The starting design is a nanobody directed at a bacterial ADP-ribosylation/crystallin J1 protein, and all three of its CDR loops rest on a surface made mostly of target loops and helices.

Target: MIAPTRLYRPVGEAELALIEAAGWRAFPPRLAEQPIFYPVLNFEYAEQIARDWNSKHEDAGVGYVVEFDLTGDPTGRWPVQIAGGRTHQELWVPAEELDAFNELIDGKIRLSATYREGRMVGKAE

Starting nanobody: QVQLVESGGALVQPGGSLRLSCAASGFTVRYTTMRWYRQAPGKEREWVAGMRPNSGFTSYEDSVKGRFTISRDDARNTVYLQMNSLKPEDTAVYYCNVYLGKDYWGQGTQVTVSS

Computed backbone of the complex, before any changes:
Amino acid sequence: MIAPTRLYRPVGEAELALIEAAGWRAFPPRLAEQPIFYPVLNFEYAEQIARDWNSKHEDAGVGYVVEFDLTGDPTGRWPVQIAGGRTHQELWVPAEELDAFNELIDGKIRLSATYREGRMVGKAE
Amino acid sequence: QVQLVESGGALVQPGGSLRLSCAASGFTVRYTTMRWYRQAPGKEREWVAGMRPNSGFTSYEDSVKGRFTISRDDARNTVYLQMNSLKPEDTAVYYCNVYLGKDYWGQGTQVTVSS
Repeated sequence: MIAPTRLYRPVGEAELALIEAAGWRAFPPRLAEQPIFYPVLNFEYAEQIARDWNSKHEDAGVGYVVEFDLTGDPTGRWPVQIAGGRTHQELWVPAEELDAFNELIDGKIRLSATYREGRMVGKAE
Repeated sequence: QVQLVESGGALVQPGGSLRLSCAASGFTVRYTTMRWYRQAPGKEREWVAGMRPNSGFTSYEDSVKGRFTISRDDARNTVYLQMNSLKPEDTAVYYCNVYLGKDYWGQGTQVTVSS
């Protein structure tokens, strides 16, 4: 049995609704001008983005962190990229590979935390 | 066709300021992670600053924090690096970078900080 790799993604209300519409089993396709899907490896990194950007700069005033597990080790196909300091680790998944990425999701994408106007307002266990 | 063209490199005195530009074509800078790297003579290319898509969440290498600022003009599809309080150790060729399934680089622009 291969241990799952846990990943996170900061999302706004629109993307969360699409995840829910997909039964919490898949991330939505990228829009034509969005060439890369950016899941992140650390909750704290996803939290920074959801709390400090999504919850403050989107019309709904809310940001979310979702978490999910992948079967196996995805870093052979999508090497870890460091977008900033050492803890800002993410994968860069080309849009045309997102279907393959979604097939690796083990179980459901789960809502982990909710932020409004720069503050955490909910946290799942 | 993906293309990155850096400009704005110059000779400046220590303590001076300089703004680099990276004009991009073939993709939309707003929807990608844009990065600045630099390479000093005889050294490996090193990451300097990055900006995430959409949010514009920025990050910096420790030695440039508080002195350098990455920014983006979505209407011009251009990324900038504002460099203040320049030091001789900032002397390098500066490169703009994007990953779109593979890494793309500009040709670089030379910054020289010398008294």

Numbering runs sequentially along each chain and follows no antibody scheme. In CDR1, Y31 lies against target E33 and Q34, T32 against target P35, T33 against target Y38 and W92, and R35 against that same tryptophan. In CDR2, R52 forms a salt bridge with target E90, P53 meets target Y38, and F57 reaches target Q48 and H88. CDR2 residue S59 and framework W47 sit by target G84. In CDR3, Y99 covers target I36 and W92, while L100 touches target P35.

All structures and binding effects here are computed, and none is measured. Each step makes one or two swaps in the running best and is judged against it.

Applied to this binder, Y99I is predicted to be detrimental to binding. The CDR3 tyrosine lies against target I36 and W92, whereas the isoleucine variant cannot be placed reliably on the target. A broad ring may cover these hydrophobic neighbours in a way that a short, branched chain cannot.

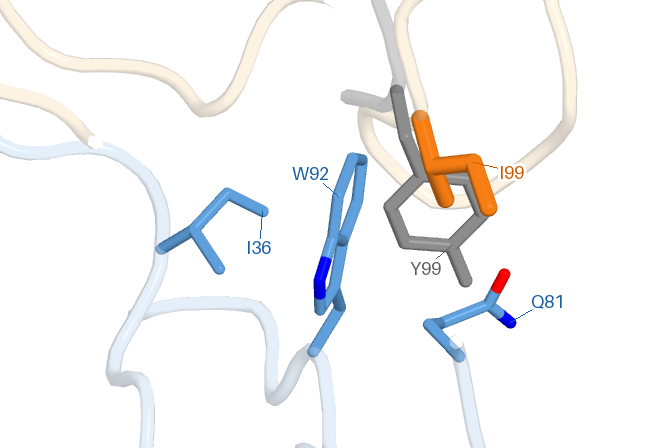
Y99I near target I36, Q81 and W92, with the old side chain gray, the new one orange and target residues blue. Dashes in these pictures mark polar contacts in a single prediction; the text goes by what most predictions agree on, which may be fewer bonds.

Predicted binding by the T32V variant surpasses that of the running best, so V32 is carried forward. Both side chains touch target P35. Valine keeps the shape of threonine but trades its hydroxyl for a methyl group, which probably suits the nonpolar proline ring.

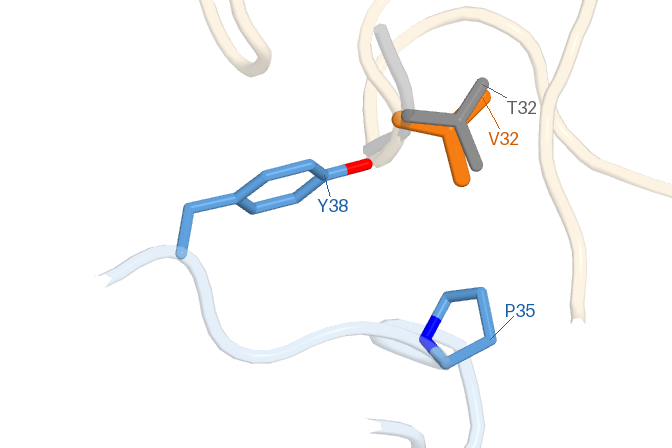
T32V beside target P35 and Y38.

Should the binder carry Y31F, its affinity is expected to hold steady. Phenylalanine meets target E33 and Q34 just as tyrosine does, suggesting that the hydroxyl adds little. The running best keeps Y31.

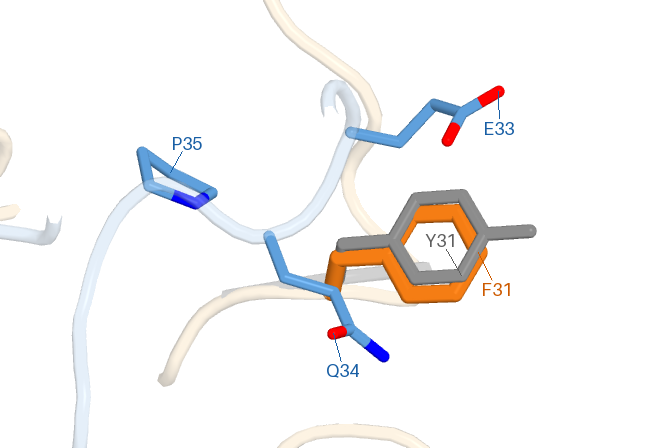
Y31F with target E33, Q34 and P35.

The double swap Y31L/R35F is predicted to harm binding and is discarded. It replaces both the ring beside target E33 and Q34 and the arginine against target W92, and no dependable pose emerges. Either swap, or both, could be responsible.

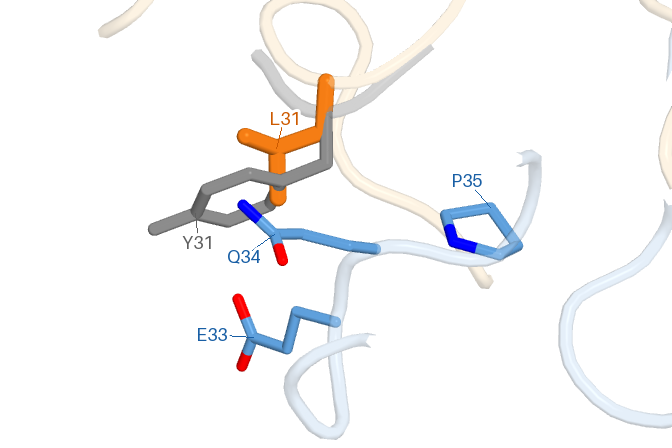
Y31L near target E33, Q34 and P35.

Modelled binding by the S59L variant resembles that of the running best, and serine stays. Leucine extends the contact from target G84 to A83 and H88 as well. There seems to be room here, but touching more residues need not strengthen an interface.

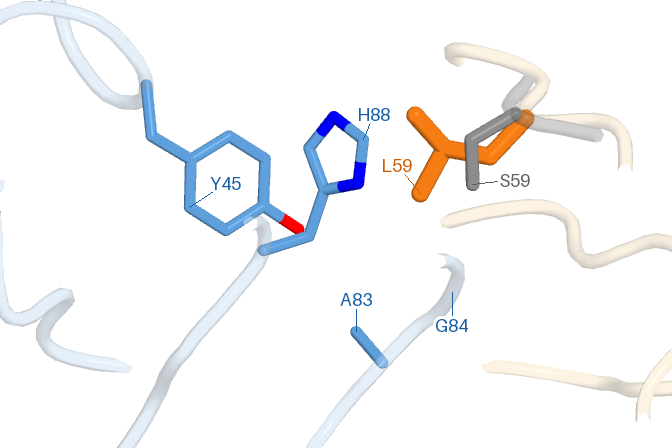
S59L among target Y45, A83, G84 and H88.

With Y31W, affinity should remain about level, according to the prediction. Tryptophan keeps the contacts with target E33 and Q34 and adds a hydrogen bond to E33. That bond may merely replace one made to water, and the swap is not kept.

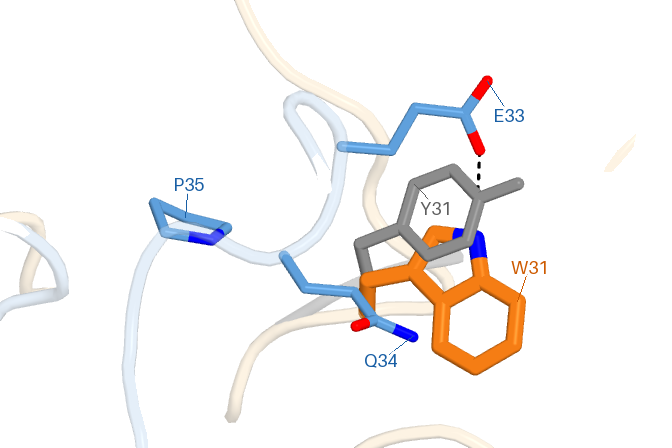
Y31W alongside target E33, Q34 and P35.

V32M is computed to be unfavorable for binding, so valine remains. Methionine reaches beyond target P35 to I36, and binder W47 picks up target A83. The added contacts do not explain the loss, though a long, flexible chain may fit less neatly than a compact one.

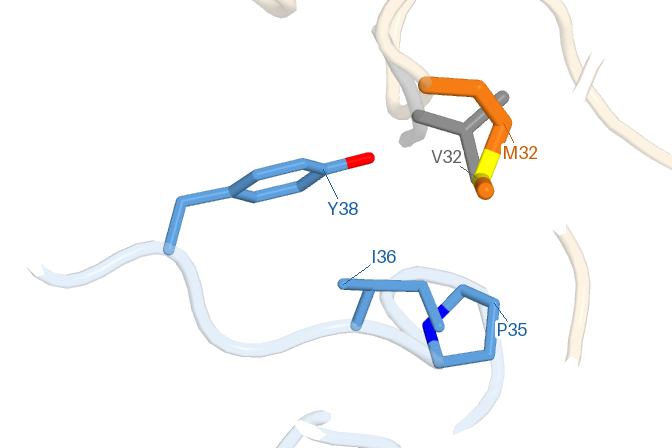
V32M with target P35, I36 and Y38.

Predicted binding by the P53M variant trails that of the running best, and the swap is dropped. Proline rests against target Y38, while methionine finds no lasting partner. Binder R52 now touches that tyrosine, apparently without making up the difference.

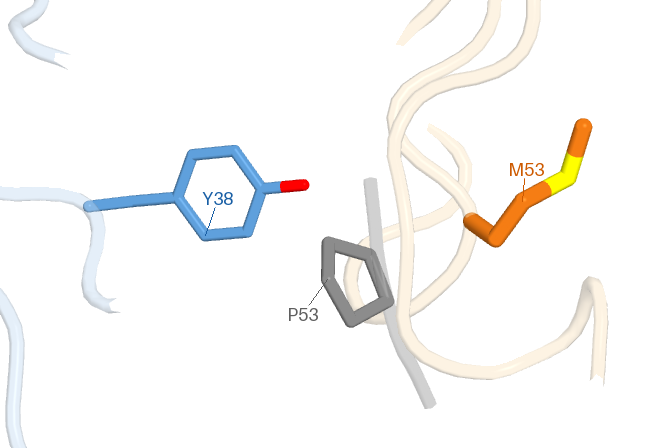
P53M near target Y38.

If the binder carries F57S, its computed affinity changes little. In the running best, phenylalanine contacts target Y45, Q48, I49 and H88, whereas serine only grazes Q48. The ring seems to contribute less than its many neighbours would suggest, but with no gain from the swap, F57 stays.

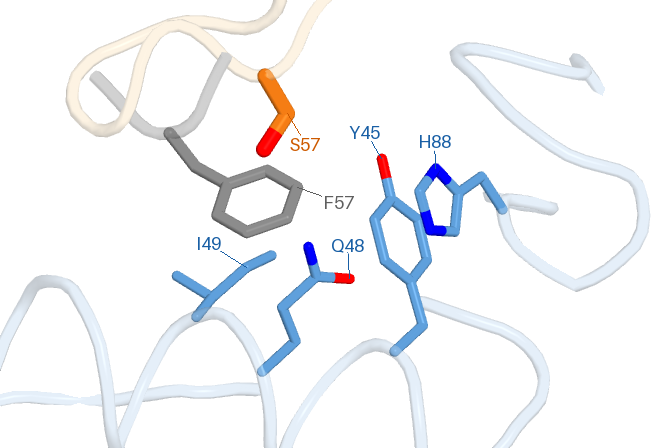
F57S among target Y45, Q48, I49 and H88.

Applied to this binder, V32I is predicted to be neutral and is not adopted. The contact shifts from target P35 to I36. Like valine, isoleucine is nonpolar and branches next to the backbone, which may be why its extra carbon is tolerated.

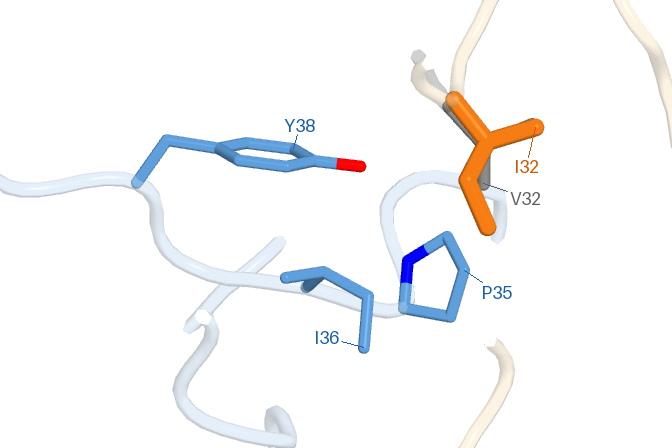
V32I next to target P35, I36 and Y38.

Modelled binding by the V32A variant falls far behind that of the running best, which keeps its valine. Alanine lacks the two methyl groups available to meet target P35, and the complex no longer has a trustworthy pose. Position 32 appears to need enough bulk to fill its space, preferably in a compact, branched form.

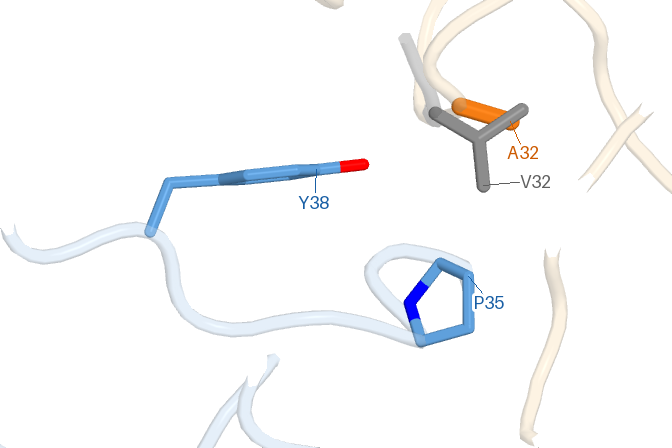
V32A near target P35 and Y38.

Should the binder carry L100R, its affinity is expected to drop sharply, so leucine is retained. This CDR3 residue also lies against target P35, and with arginine the binder's placement becomes uncertain. A long, charged side chain is probably a poor partner for the nonpolar patch formed by target P35 and I36.

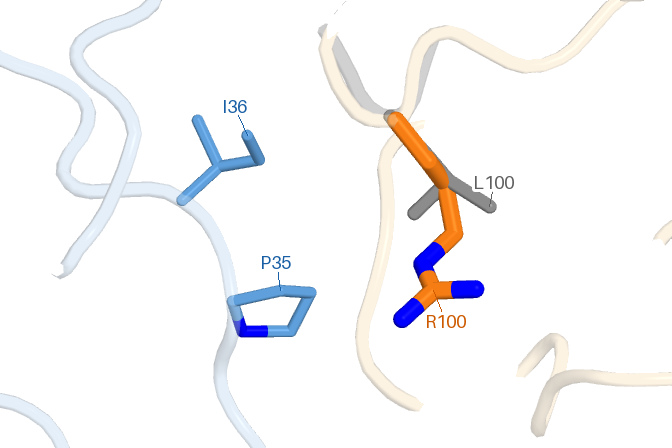
L100R by target P35 and I36.

F57I is predicted to benefit binding and joins the running best. Isoleucine gives up the contacts with target Y45 and H88 but keeps those with Q48 and I49 on the helix. Since serine only matches phenylalanine, smaller size alone is an unlikely explanation. A medium-sized aliphatic chain may simply fit this helix better than either.

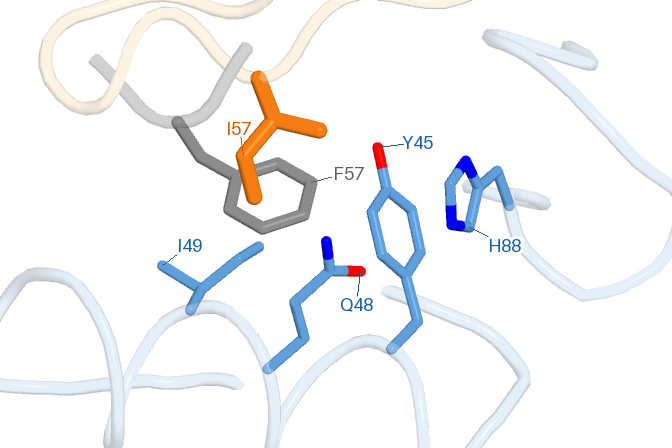
F57I with target Y45, Q48, I49 and H88.

Computed binding by the P53Q variant exceeds that of the running best, and Q53 is carried forward. Glutamine touches target Y38, as proline does, so the contacts leave the gain unexplained. Removing proline is unlikely to be enough, given that methionine fared worse in an earlier background. The flat, polar amide may sit more comfortably against the tyrosine.

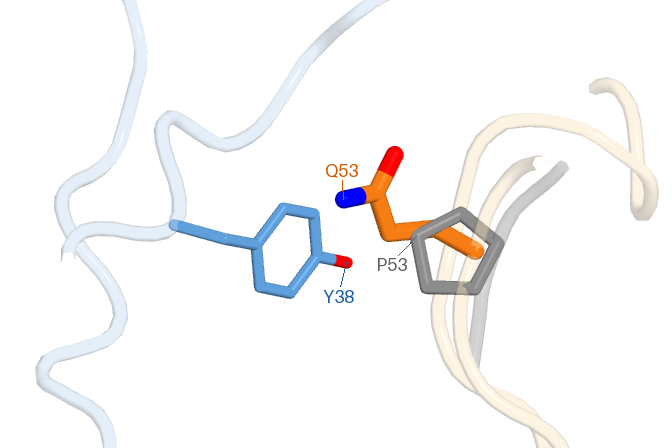
P53Q beside target Y38.

With R52N/Y99T, predicted affinity falls steeply, and neither swap is kept. Asparagine loses the arginine's salt bridge to target E90 and only brushes target Y45 and I49. Threonine still meets target W92 but lets go of I36. Binder T33 gains a hydrogen bond to target E90, and binder L100 reaches target I36, yet these do not appear to compensate. The loss cannot be divided between the two swaps.

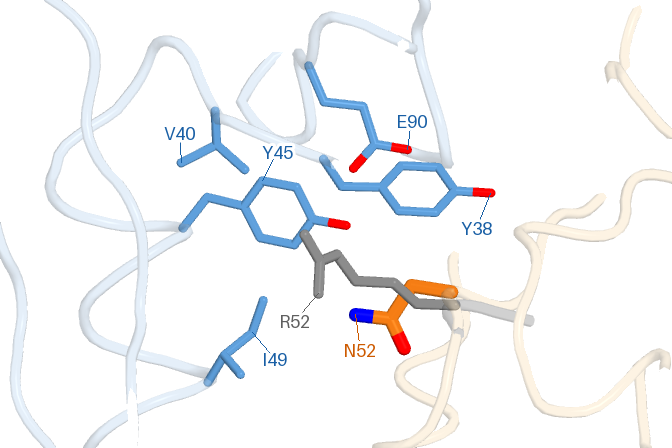
R52N among target Y38, V40, Y45, I49 and E90.

S59T is predicted to have little effect on binding, so serine remains. In the current model, both residues form a hydrogen bond to the backbone of target A83 and touch G84, and threonine also reaches target H88. Leucine was tolerated too, so the hydroxyl seems dispensable.

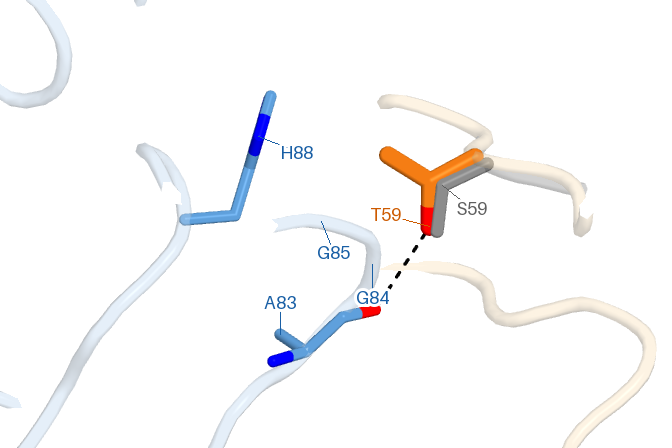
S59T near target A83, G84, G85 and H88.

Modelled binding by the Y31F/T33F variant surpasses that of the running best, and both swaps are kept. F31 retains target E33 but loses Q34. F33 preserves the backbone hydrogen bond to target Y38 and the contacts with Y38 and W92, while adding A83 and E90. Binder W47 also gains target I82. Y31F alone was neutral earlier, which points to the new ring at 33 filling space between the target's aromatic residues. T33F is never tested alone, however, so the gain belongs to the pair.

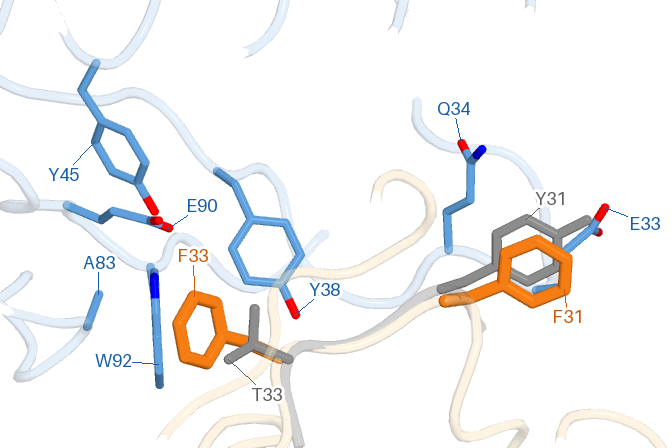
T33F and Y31F with target E33, Q34, Y38, Y45, A83, E90 and W92.

The best design overall carries Y31F/T32V/T33F/P53Q/F57I. It is predicted to bind far better than the start, and its interface is modelled with confidence.

Final nanobody: QVQLVESGGALVQPGGSLRLSCAASGFTVRFVFMRWYRQAPGKEREWVAGMRQNSGITSYEDSVKGRFTISRDDARNTVYLQMNSLKPEDTAVYYCNVYLGKDYWGQGTQVTVSS

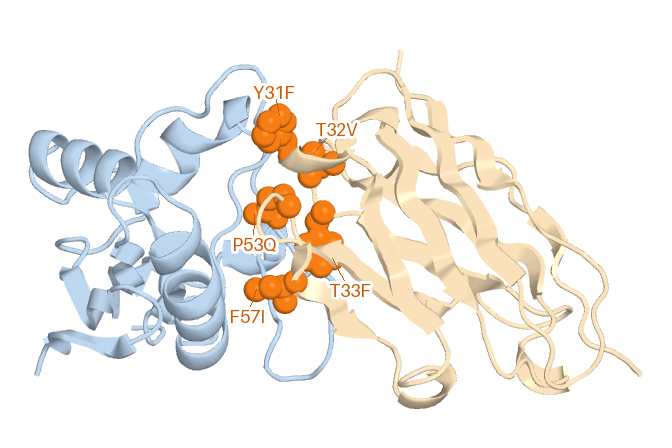
The whole final complex, with the target pale blue, the binder pale orange and side chains that differ from the start as orange spheres.

The predictions favor a binder that covers target P35, I36, Y38 and W92 with well-fitted, largely nonpolar side chains. On the binder, that means valine or isoleucine at 32, leucine at 100, tyrosine at 99 and probably phenylalanine at 33. In CDR2, they favor glutamine at 53 against target Y38 and isoleucine at 57 against the target helix. Binder R52, which pairs with target E90, and binder R35, beside target W92, are sensible to keep, although each was changed only within a double swap.

Binder position 31 accepts all three aromatic residues tried, and 59 accepts serine, threonine or leucine. The predictions argue against alanine or methionine at 32, methionine at 53, isoleucine at 99 and arginine at 100. On this surface, the shape and chemistry of a side chain appear to matter more than how many residues it touches.